Antibody recognition of a DUF6504 protein from Actinocorallia

The target was a DUF6504 domain-containing protein from Actinocorallia, possibly represented here by a single domain.

Target sequence: MSPLSEPVTVWTGPDGLPRRFVWRDRLFVVRRVLEHWIVSRDWWREQHPESAEPVERRFWRVEASPDRESGVYELRHTPETDEWTLSRVWR

The binder was an antibody Fv, which began as: VH: QVQLQQSGSEMARPGASVKLPCKASGDTFTNSLFHWVKQRHGHGPEWIGNILPATGFTNYAEKFKNKVTLTVDRSSRTVYMHLSRLTSEDSAVYYCTRENSVSLFDYWGQGTSLTVSS VL: DILMTQTPLSLPVSLGDQASISCRSSQNLEESGYYYDFEWYLQRPGQSPKLLIYKESELDSGVPDRFSGSGSGTDFTLKISRVEAEDLGIYYCFQDYGDTYTFGGGTKLEIK

Backbone model:
Amino acid sequence: MSPLSEPVTVWTGPDGLPRRFVWRDRLFVVRRVLEHWIVSRDWWREQHPESAEPVERRFWRVEASPDRESGVYELRHTPETDEWTLSRVWR
Amino acid sequence: QVQLQQSGSEMARPGASVKLPCKASGDTFTNSLFHWVKQRHGHGPEWIGNILPATGFTNYAEKFKNKVTLTVDRSSRTVYMHLSRLTSEDSAVYYCTRENSVSLFDYWGQGTSLTVSS
Amino acid sequence: DILMTQTPLSLPVSLGDQASISCRSSQNLEESGYYYDFEWYLQRPGQSPKLLIYKESELDSGVPDRFSGSGSGTDFTLKISRVEAEDLGIYYCFQDYGDTYTFGGGTKLEIK
Repeated sequence: MSPLSEPVTVWTGPDGLPRRFVWRDRLFVVRRVLEHWIVSRDWWREQHPESAEPVERRFWRVEASPDRESGVYELRHTPETDEWTLSRVWR
Repeated sequence: QVQLQQSGSEMARPGASVKLPCKASGDTFTNSLFHWVKQRHGHGPEWIGNILPATGFTNYAEKFKNKVTLTVDRSSRTVYMHLSRLTSEDSAVYYCTRENSVSLFDYWGQGTSLTVSS
Repeated sequence: DILMTQTPLSLPVSLGDQASISCRSSQNLEESGYYYDFEWYLQRPGQSPKLLIYKESELDSGVPDRFSGSGSGTDFTLKISRVEAEDLGIYYCFQDYGDTYTFGGGTKLEIK
């Protein structure tokens, strides 16, 4: 399985959880979140904060259903830029 | 401010077709999911279907799959509901609504009153 | 298909009364483990529906705290602690599974 880095459009619910996304012109309904985690950098450990970037990334591993297929997808959100990408797909 | 503009009244004869507009003003259009709801007098609302203007992707309630077609004109920021083979059972108020957030129908048009009579 | 059954169909009240409206789904909305949304809408005479409560109990912005919602699974309740004239109208419950959407048949809150 190769990693992906494809832009996706994601809709979140009122609780902030991903509920829909469009990938390759198909609308996916998120059925449930399987895992969620946050990756952030510890600015003080790098000793050079002037080059620091706000690199909080939030990951969501979700079960989602297009019409006839159910699958597991990993969505990555960069809150600073409000960008979402699809980083992994499981068969 | 988001507003959804619908025609106030439409009249049609049985067997005809009608095309009901819902024009959106305000913020983003292409990535907003638009829904249509039927409400007959004295009855609860019924969800008809939705459309995503960015892709043209549609989803319909089973009851309406053979009655309704949703389309979009992105340049005019207008969603259309096409009703075919009209009968008196199609006489109702038809609302368009847009989600502000998933499942939060915060923006509603004023409704179009459709009357089907001979 | 999920049916949403509301009781009572009509609820006559005096202003200042407490009101309670029930909604029962034909299926347990939590059973699949999948996301669902449950909401309450108010339709005042001559107006479009307006969202009041989402996620069973969360008040939408600008909704007075005399409104409250509760329930889970199959049984949901909306309560008004002191009915005011602006609260009169028809209340609908609503469920959303992401691709299927159902309104209840309505409960009319009206003056005795």

The site lay mostly on strands. One side offered the nonpolar surfaces of Trp11, Val22 and Leu27, and the other was rich in arginine, with Arg19, Arg20, Arg31 and Arg32, alongside Glu63. Target residues carry no prefix below, while H: and L: mark the antibody's heavy and light chains, each numbered sequentially. Every structure and outcome here was computed, and no binding was measured. Each variant was made from the best design so far, the incumbent, and compared with it.

1. H:Asn31 to Asp, H:Phe57 to Met, L:Asp99 to Ser and L:Tyr101 to Phe together gave a poorer predicted binder. H:Asp31 kept the backbone hydrogen bond to Trp11, and H:Met57 spread from Leu27 onto Asp25 and Arg26. The light chain, however, lost the salt bridge from L:Asp99 to Arg31, the hydrogen bond from L:Tyr101 to Arg20, and the backbone hydrogen bond between L:Tyr97 and Arg31. Weaker engagement of the arginines was a plausible cause, although no substitution was isolated.

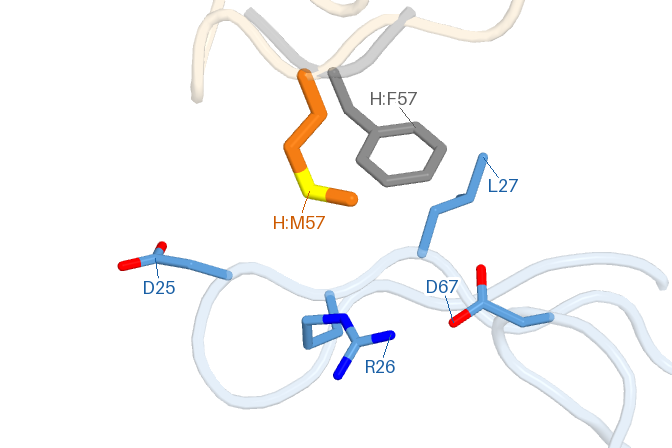
H:Phe57 to Met near Asp25, Arg26 and Leu27, with the old side chain in gray, the new one in orange and target residues in blue. In every panel, a dashed line is a polar contact in that particular model; only those that persist from model to model count as bonds in the text.

2. L:Tyr34 to Glu, in CDR-L1, was predicted to be harmful. The tyrosine had rested against Arg31, Arg32 and Glu63 and hydrogen-bonded to Glu63, whereas glutamate touched only Arg31. An acid might seem suited to arginines, but it probably made a poor neighbor for Glu63. A new salt bridge between L:Asp96 and Arg20 did not compensate.

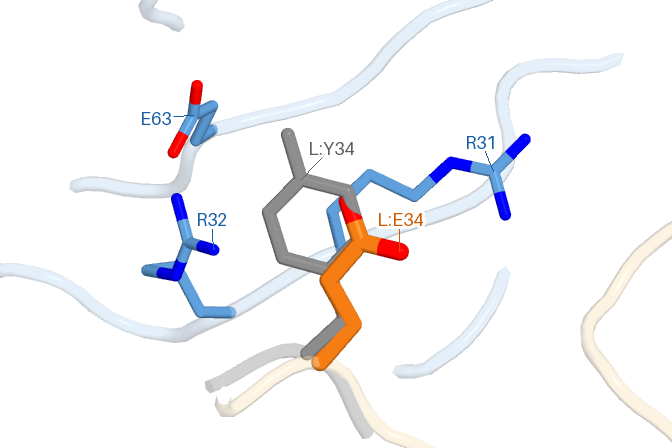
L:Tyr34 to Glu, shown with Arg31, Arg32 and Glu63.

3. H:Phe57 to Gln, in CDR-H2, was predicted to be harmless. Glutamine kept the ring's contact with Leu27, reached Arg26 and hydrogen-bonded to the Leu27 backbone. The polar contact may simply have offset the lost aromatic surface, and the starting design remained the incumbent.

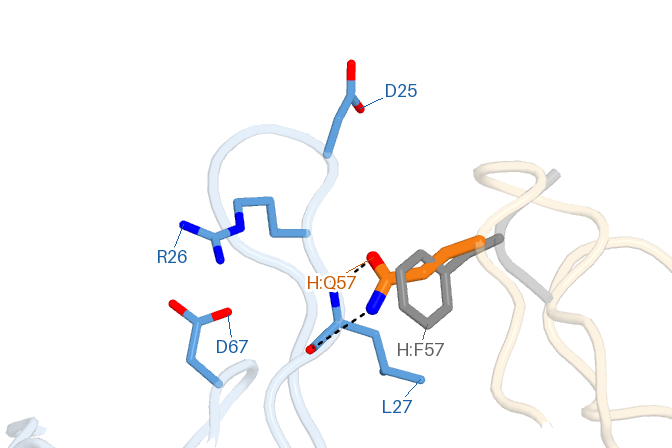
H:Phe57 to Gln beside Asp25, Arg26 and Leu27.

4. L:Asp37 to Tyr, in CDR-L1, brought a predicted loss. Aspartate had formed a salt bridge with Arg19, while tyrosine found no lasting partner. The antibody also settled differently on the target: H:Ser101 lost its hydrogen bond to the Thr12 backbone, and H:Val102 left Trp11 and Thr12. The charge pair may therefore have helped to position the whole Fv.

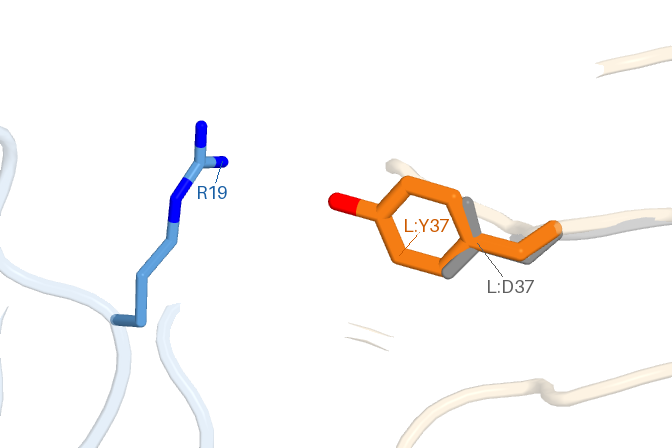
L:Asp37 to Tyr near Arg19, with the old binder laid onto the new pose.

5. L:Tyr35 to Phe, also in CDR-L1, produced a better predicted binder and became the incumbent. Both rings lay against Leu17, Arg19, Val30, Arg31, Arg32 and Val33, and both residues made a backbone-to-backbone hydrogen bond with Arg31. The unchanged contacts did not explain the gain. One possibility was that the hydroxyl had been shielded from water without finding a bonding partner, a cost that phenylalanine would avoid.

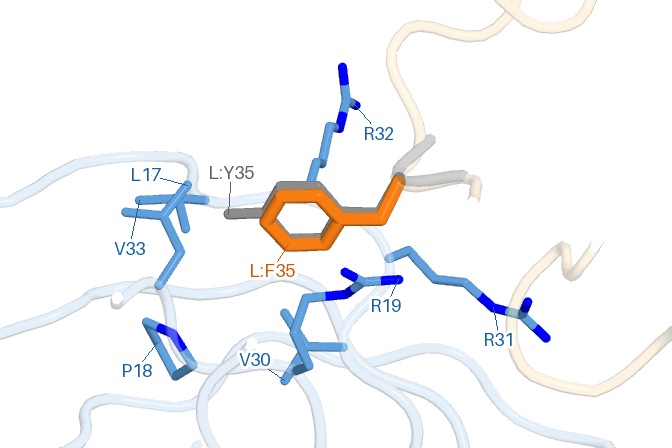
L:Tyr35 to Phe among Leu17, Arg19 and the stretch from Val30 to Val33.

6. With H:Leu52 to Val, in CDR-H2, predicted binding was essentially unchanged. Valine kept the leucine's contact with Trp11 and also met Leu27. Elsewhere, H:Val102 traded its contact with Gly13 for a backbone hydrogen bond to Thr12, and L:Asp96 paired with Arg20. The shorter side chain appeared to be tolerated in this setting, but it was not carried forward.

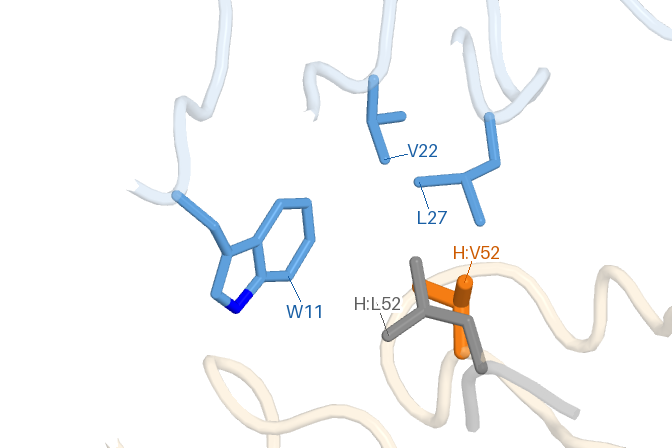
H:Leu52 to Val, shown with Trp11, Val22 and Leu27.

7. Combining H:Leu33 to Ile, H:Leu52 to Pro, L:Gly33 to Gln and L:Phe35 to Arg led to a large predicted loss. The complex could not be modelled reliably, so the new contacts were unknown. H:Leu33 and L:Gly33 had only grazed the target, whereas H:Leu52 had met Trp11 and L:Phe35 had been extensively engaged. Placing a positive charge among target arginines was a likely liability, but proline could also have distorted CDR-H2.

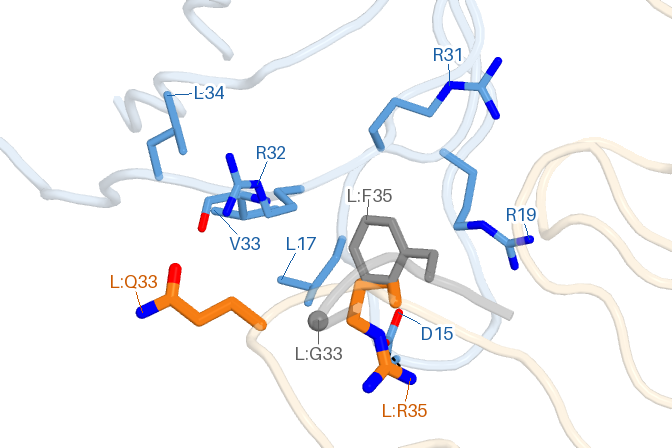
L:Phe35 to Arg and L:Gly33 to Gln, with target residues including Leu17, Arg19, Arg31 and Arg32.

8. H:Leu52 to Pro, H:Val102 to Ala, H:Ser103 to Trp and L:Asp99 to Ser made a far poorer predicted binder. Again, no trustworthy arrangement emerged. In the incumbent, H:Val102 of CDR-H3 sat against Trp11, Gly13, Arg19 and Arg20, and L:Asp99 paired with Arg31. Alanine offered less surface, serine lacked the charge, and tryptophan added bulk where H:Ser103 had just brushed Arg20. Any of these, or the proline, could have been responsible.

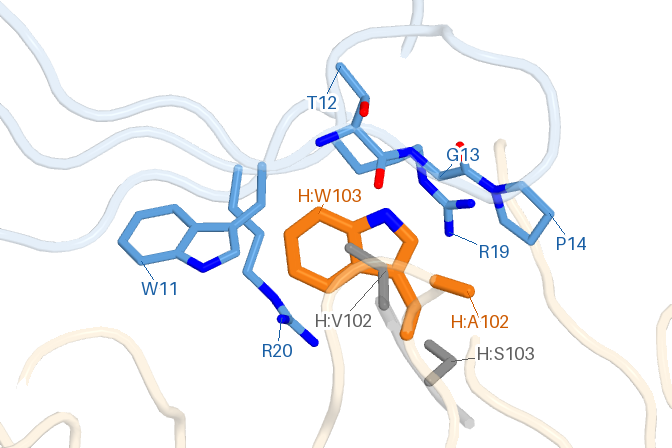
H:Val102 to Ala and H:Ser103 to Trp near Trp11, Arg19 and Arg20, with the variant laid onto the earlier design's pose.

9. H:Leu33 to Val, in CDR-H1, was predicted to be neutral. Marginal contacts with Arg20 and Leu27 gave way to packing against Trp11. Small gains by other heavy-chain residues came with losses, including the backbone hydrogen bond between L:Tyr97 and Arg31. The changes seemed to cancel, and the incumbent stood.

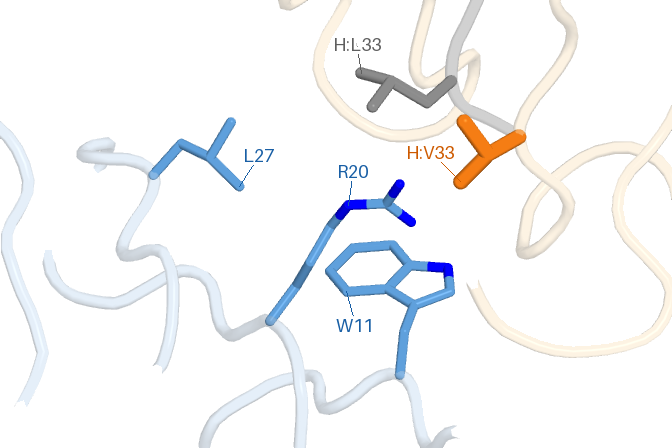
H:Leu33 to Val amid Trp11, Arg20 and Leu27.

10. L:Tyr34 to Leu gave a poorer predicted binder. Leucine still lay against Arg31 and Arg32 but lost both the packing and the hydrogen bond with Glu63. A new backbone hydrogen bond between L:Ser32 and Arg32 did not make up the difference. Like glutamate, leucine lacked a hydroxyl to donate to Glu63, which suggested a common cause.

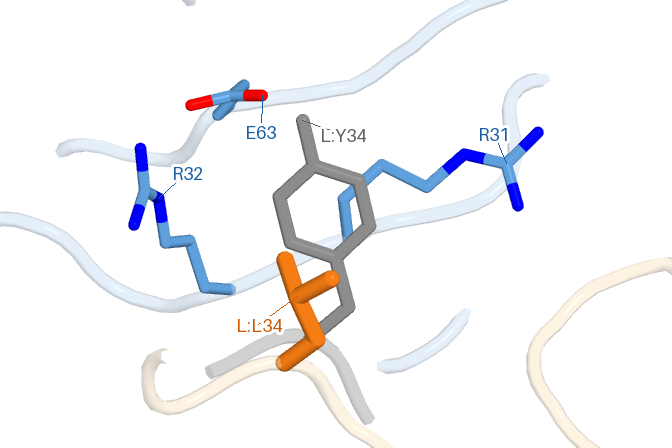
L:Tyr34 to Leu beside Arg31, Arg32 and Glu63.

11. H:Asn31 to Lys, H:Ala54 to Leu, H:Thr55 to Ile and H:Leu104 to Phe were jointly predicted to be helpful, and all were carried into the new incumbent. H:Lys31 kept the packing and backbone hydrogen bond with Trp11 and extended to Thr9. H:Ile55 covered Val22, Asp25, Arg26 and Leu27, where threonine had met only Asp25. H:Leu54 lightly touched Thr9, Trp11 and Val22, which alanine had not, while neither residue at H:104 held a persistent target contact. Fuller coverage of the nonpolar patch was a reasonable explanation, but the credit belonged to the set.

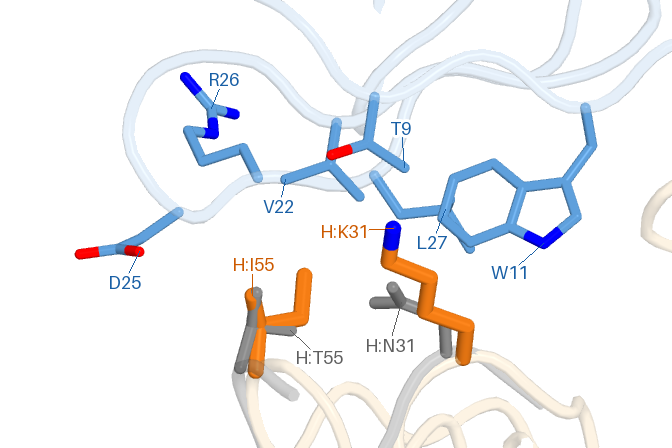
H:Thr55 to Ile and H:Asn31 to Lys, shown with Thr9, Trp11, Val22, Asp25, Arg26 and Leu27.

12. H:Leu52 to Val, tried in this new setting, was predicted to be harmful. Leucine had now spanned Trp11 and Leu27, but valine reached only Leu27, and H:Ile55 lost its own contact there. New bonds to Arg20 from L:Asp96 and the L:Gly98 backbone did not offset this. Valine had kept Trp11 when it was tolerated earlier, so the length needed here probably depended on the neighboring residues.

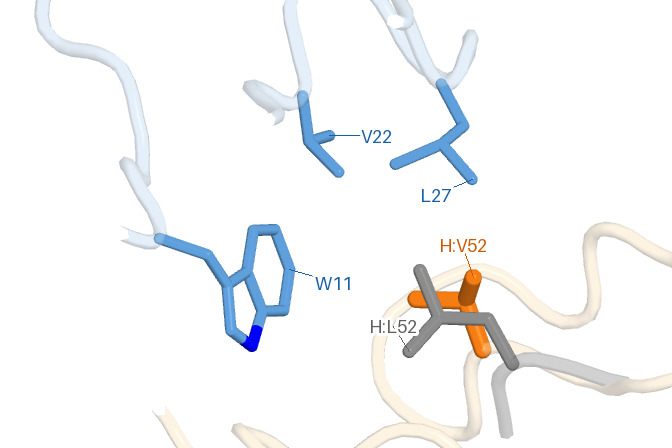
H:Leu52 to Val near Trp11, Val22 and Leu27.

13. A large predicted loss followed H:Ile55 to Pro, H:Ser101 to Phe, L:Tyr34 to Met and L:Tyr97 to Gln. Proline held none of the isoleucine's contacts, and methionine kept only Arg32, giving up Arg31 and Glu63. H:Lys31 also left Thr9. By contrast, H:Phe101 merely skimmed the target, as serine had, and L:Gln97 preserved the backbone hydrogen bond to Arg31. Both sides of the interface had thinned, and the blame could not be divided.

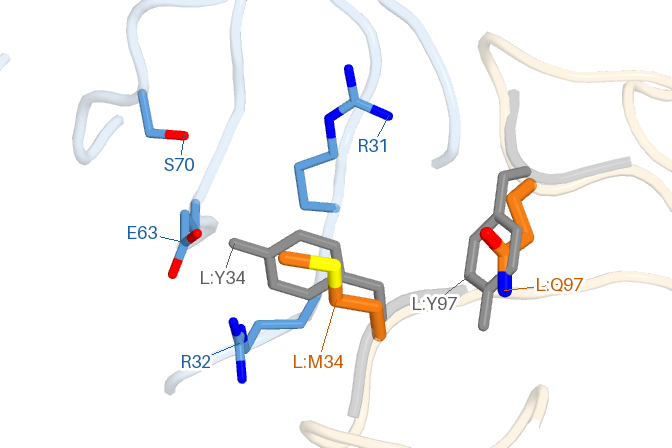
L:Tyr34 to Met and L:Tyr97 to Gln, with Arg31, Arg32, Glu63 and Ser70.

14. L:Phe35 to Tyr, which restored the original residue, yielded a poorer predicted binder. The packing partners and the backbone hydrogen bond with Arg31 were again identical, so the contacts offered no explanation. The preference for a ring without a hydroxyl had nevertheless held with two different heavy chains.

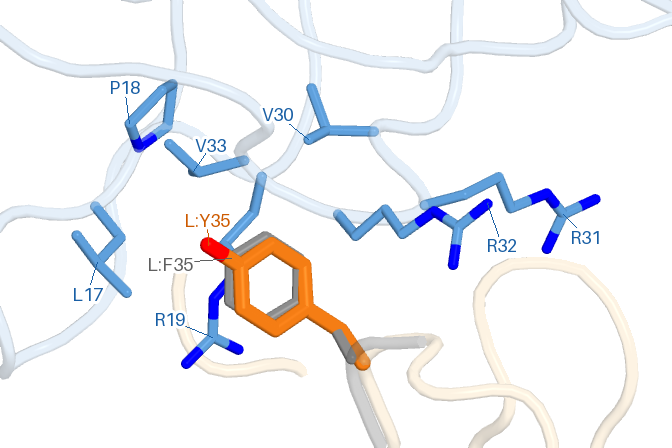
L:Phe35 to Tyr among Leu17, Arg19 and the stretch from Val30 to Val33.

15. L:Tyr34 to Leu, repeated on this incumbent, was a predicted loss. As before, leucine retained Arg31 and Arg32 and gave up Glu63, while L:Ser32 gained a backbone hydrogen bond to Arg32. The altered heavy chain had apparently not relieved the need for the tyrosine's reach and hydroxyl.

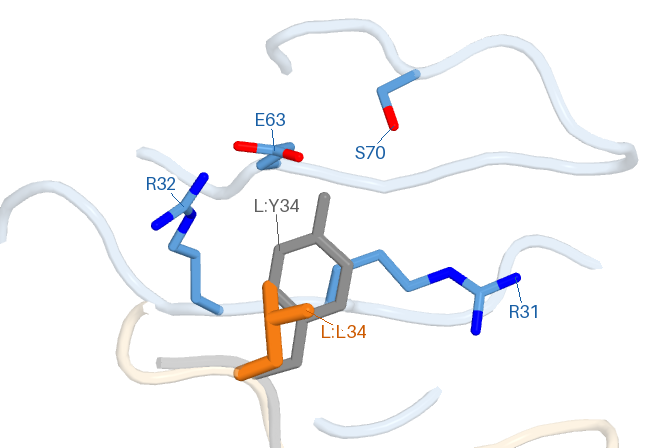
L:Tyr34 to Leu, shown with Arg31, Arg32, Glu63 and Ser70.

16. H:Ser101 to Thr, in CDR-H3, was predicted to be harmless. Serine had brushed Thr12 and Gly13, and threonine brushed Thr12 and Pro14. With so light a contact, an extra methyl group probably had little to gain or disturb, and serine was retained.

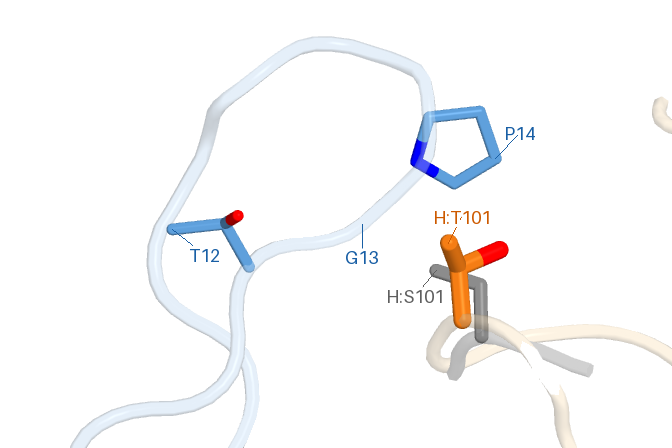
H:Ser101 to Thr beside Thr12, Gly13 and Pro14.

17. H:Phe57 to Tyr brought neither a predicted gain nor a loss. Either ring rested on Leu27, and the hydroxyl added no bond to the target. H:Lys65 came close to the like-charged Arg68 without an evident net penalty. As with glutamine, the position seemed permissive, and phenylalanine stayed.

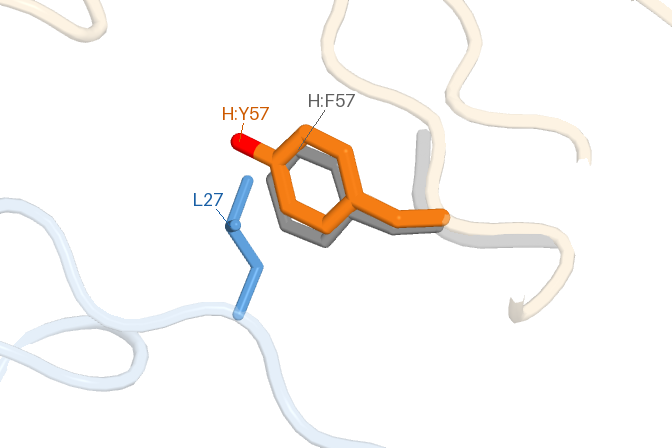
H:Phe57 to Tyr next to Leu27.

18. L:Tyr101 to Gln, in CDR-L3, was predicted to be harmful. In this incumbent the tyrosine only grazed Arg20, and glutamine made no sustained contact, while H:Ile55 lost Leu27. So faint a direct contact hardly explained the result, and the ring may instead have supported the surrounding loops.

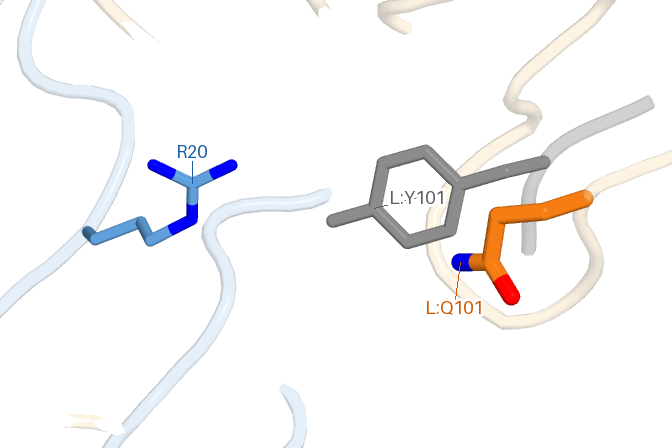
L:Tyr101 to Gln near Arg20.

The best design overall was variant 11, which carried H:Lys31, H:Leu54, H:Ile55, H:Phe104 and L:Phe35. It was a far better predicted binder than the starting design, although its modelled interface was only moderately confident.

Final sequence: VH: QVQLQQSGSEMARPGASVKLPCKASGDTFTKSLFHWVKQRHGHGPEWIGNILPLIGFTNYAEKFKNKVTLTVDRSSRTVYMHLSRLTSEDSAVYYCTRENSVSFFDYWGQGTSLTVSS VL: DILMTQTPLSLPVSLGDQASISCRSSQNLEESGYFYDFEWYLQRPGQSPKLLIYKESELDSGVPDRFSGSGSGTDFTLKISRVEAEDLGIYYCFQDYGDTYTFGGGTKLEIK

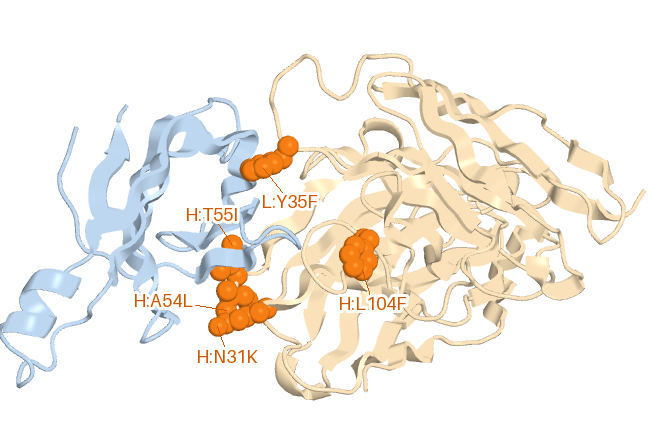
The whole final complex, with the target in pale blue, the binder in pale orange and side chains that differ from the start as orange spheres.

On the arginine-rich side of this target, the predictions favored aromatic rings and well-placed acids. L:35 was best as phenylalanine, lying among Leu17, Val30, Val33 and the arginines, while L:34 called for tyrosine, probably for its hydrogen bond to Glu63. L:Asp37 paired with Arg19, H:Glu99 with Arg20 and L:Asp99 with Arg31, though only the first was tested alone. L:Tyr97 supplied a backbone hydrogen bond, and L:Tyr101 was worth keeping despite its faint contact.

Around Trp11, Val22 and Leu27, the predictions favored aliphatic coverage: H:Leu52 together with the jointly introduced H:Lys31, H:Leu54 and H:Ile55, with H:Val102 linking Trp11 to Arg19 and Arg20. H:33, H:57 and H:101 tolerated the single substitutions tried there without benefit. The changes to avoid were adding a hydroxyl at L:35, replacing L:Tyr34 or L:Tyr101, giving up the acid at L:37, and shortening H:Leu52 once its neighbors had been enlarged. Prolines in CDR-H2 and arginine at L:35 appeared only in combinations with large predicted losses, which made them suspect without establishing their individual effects.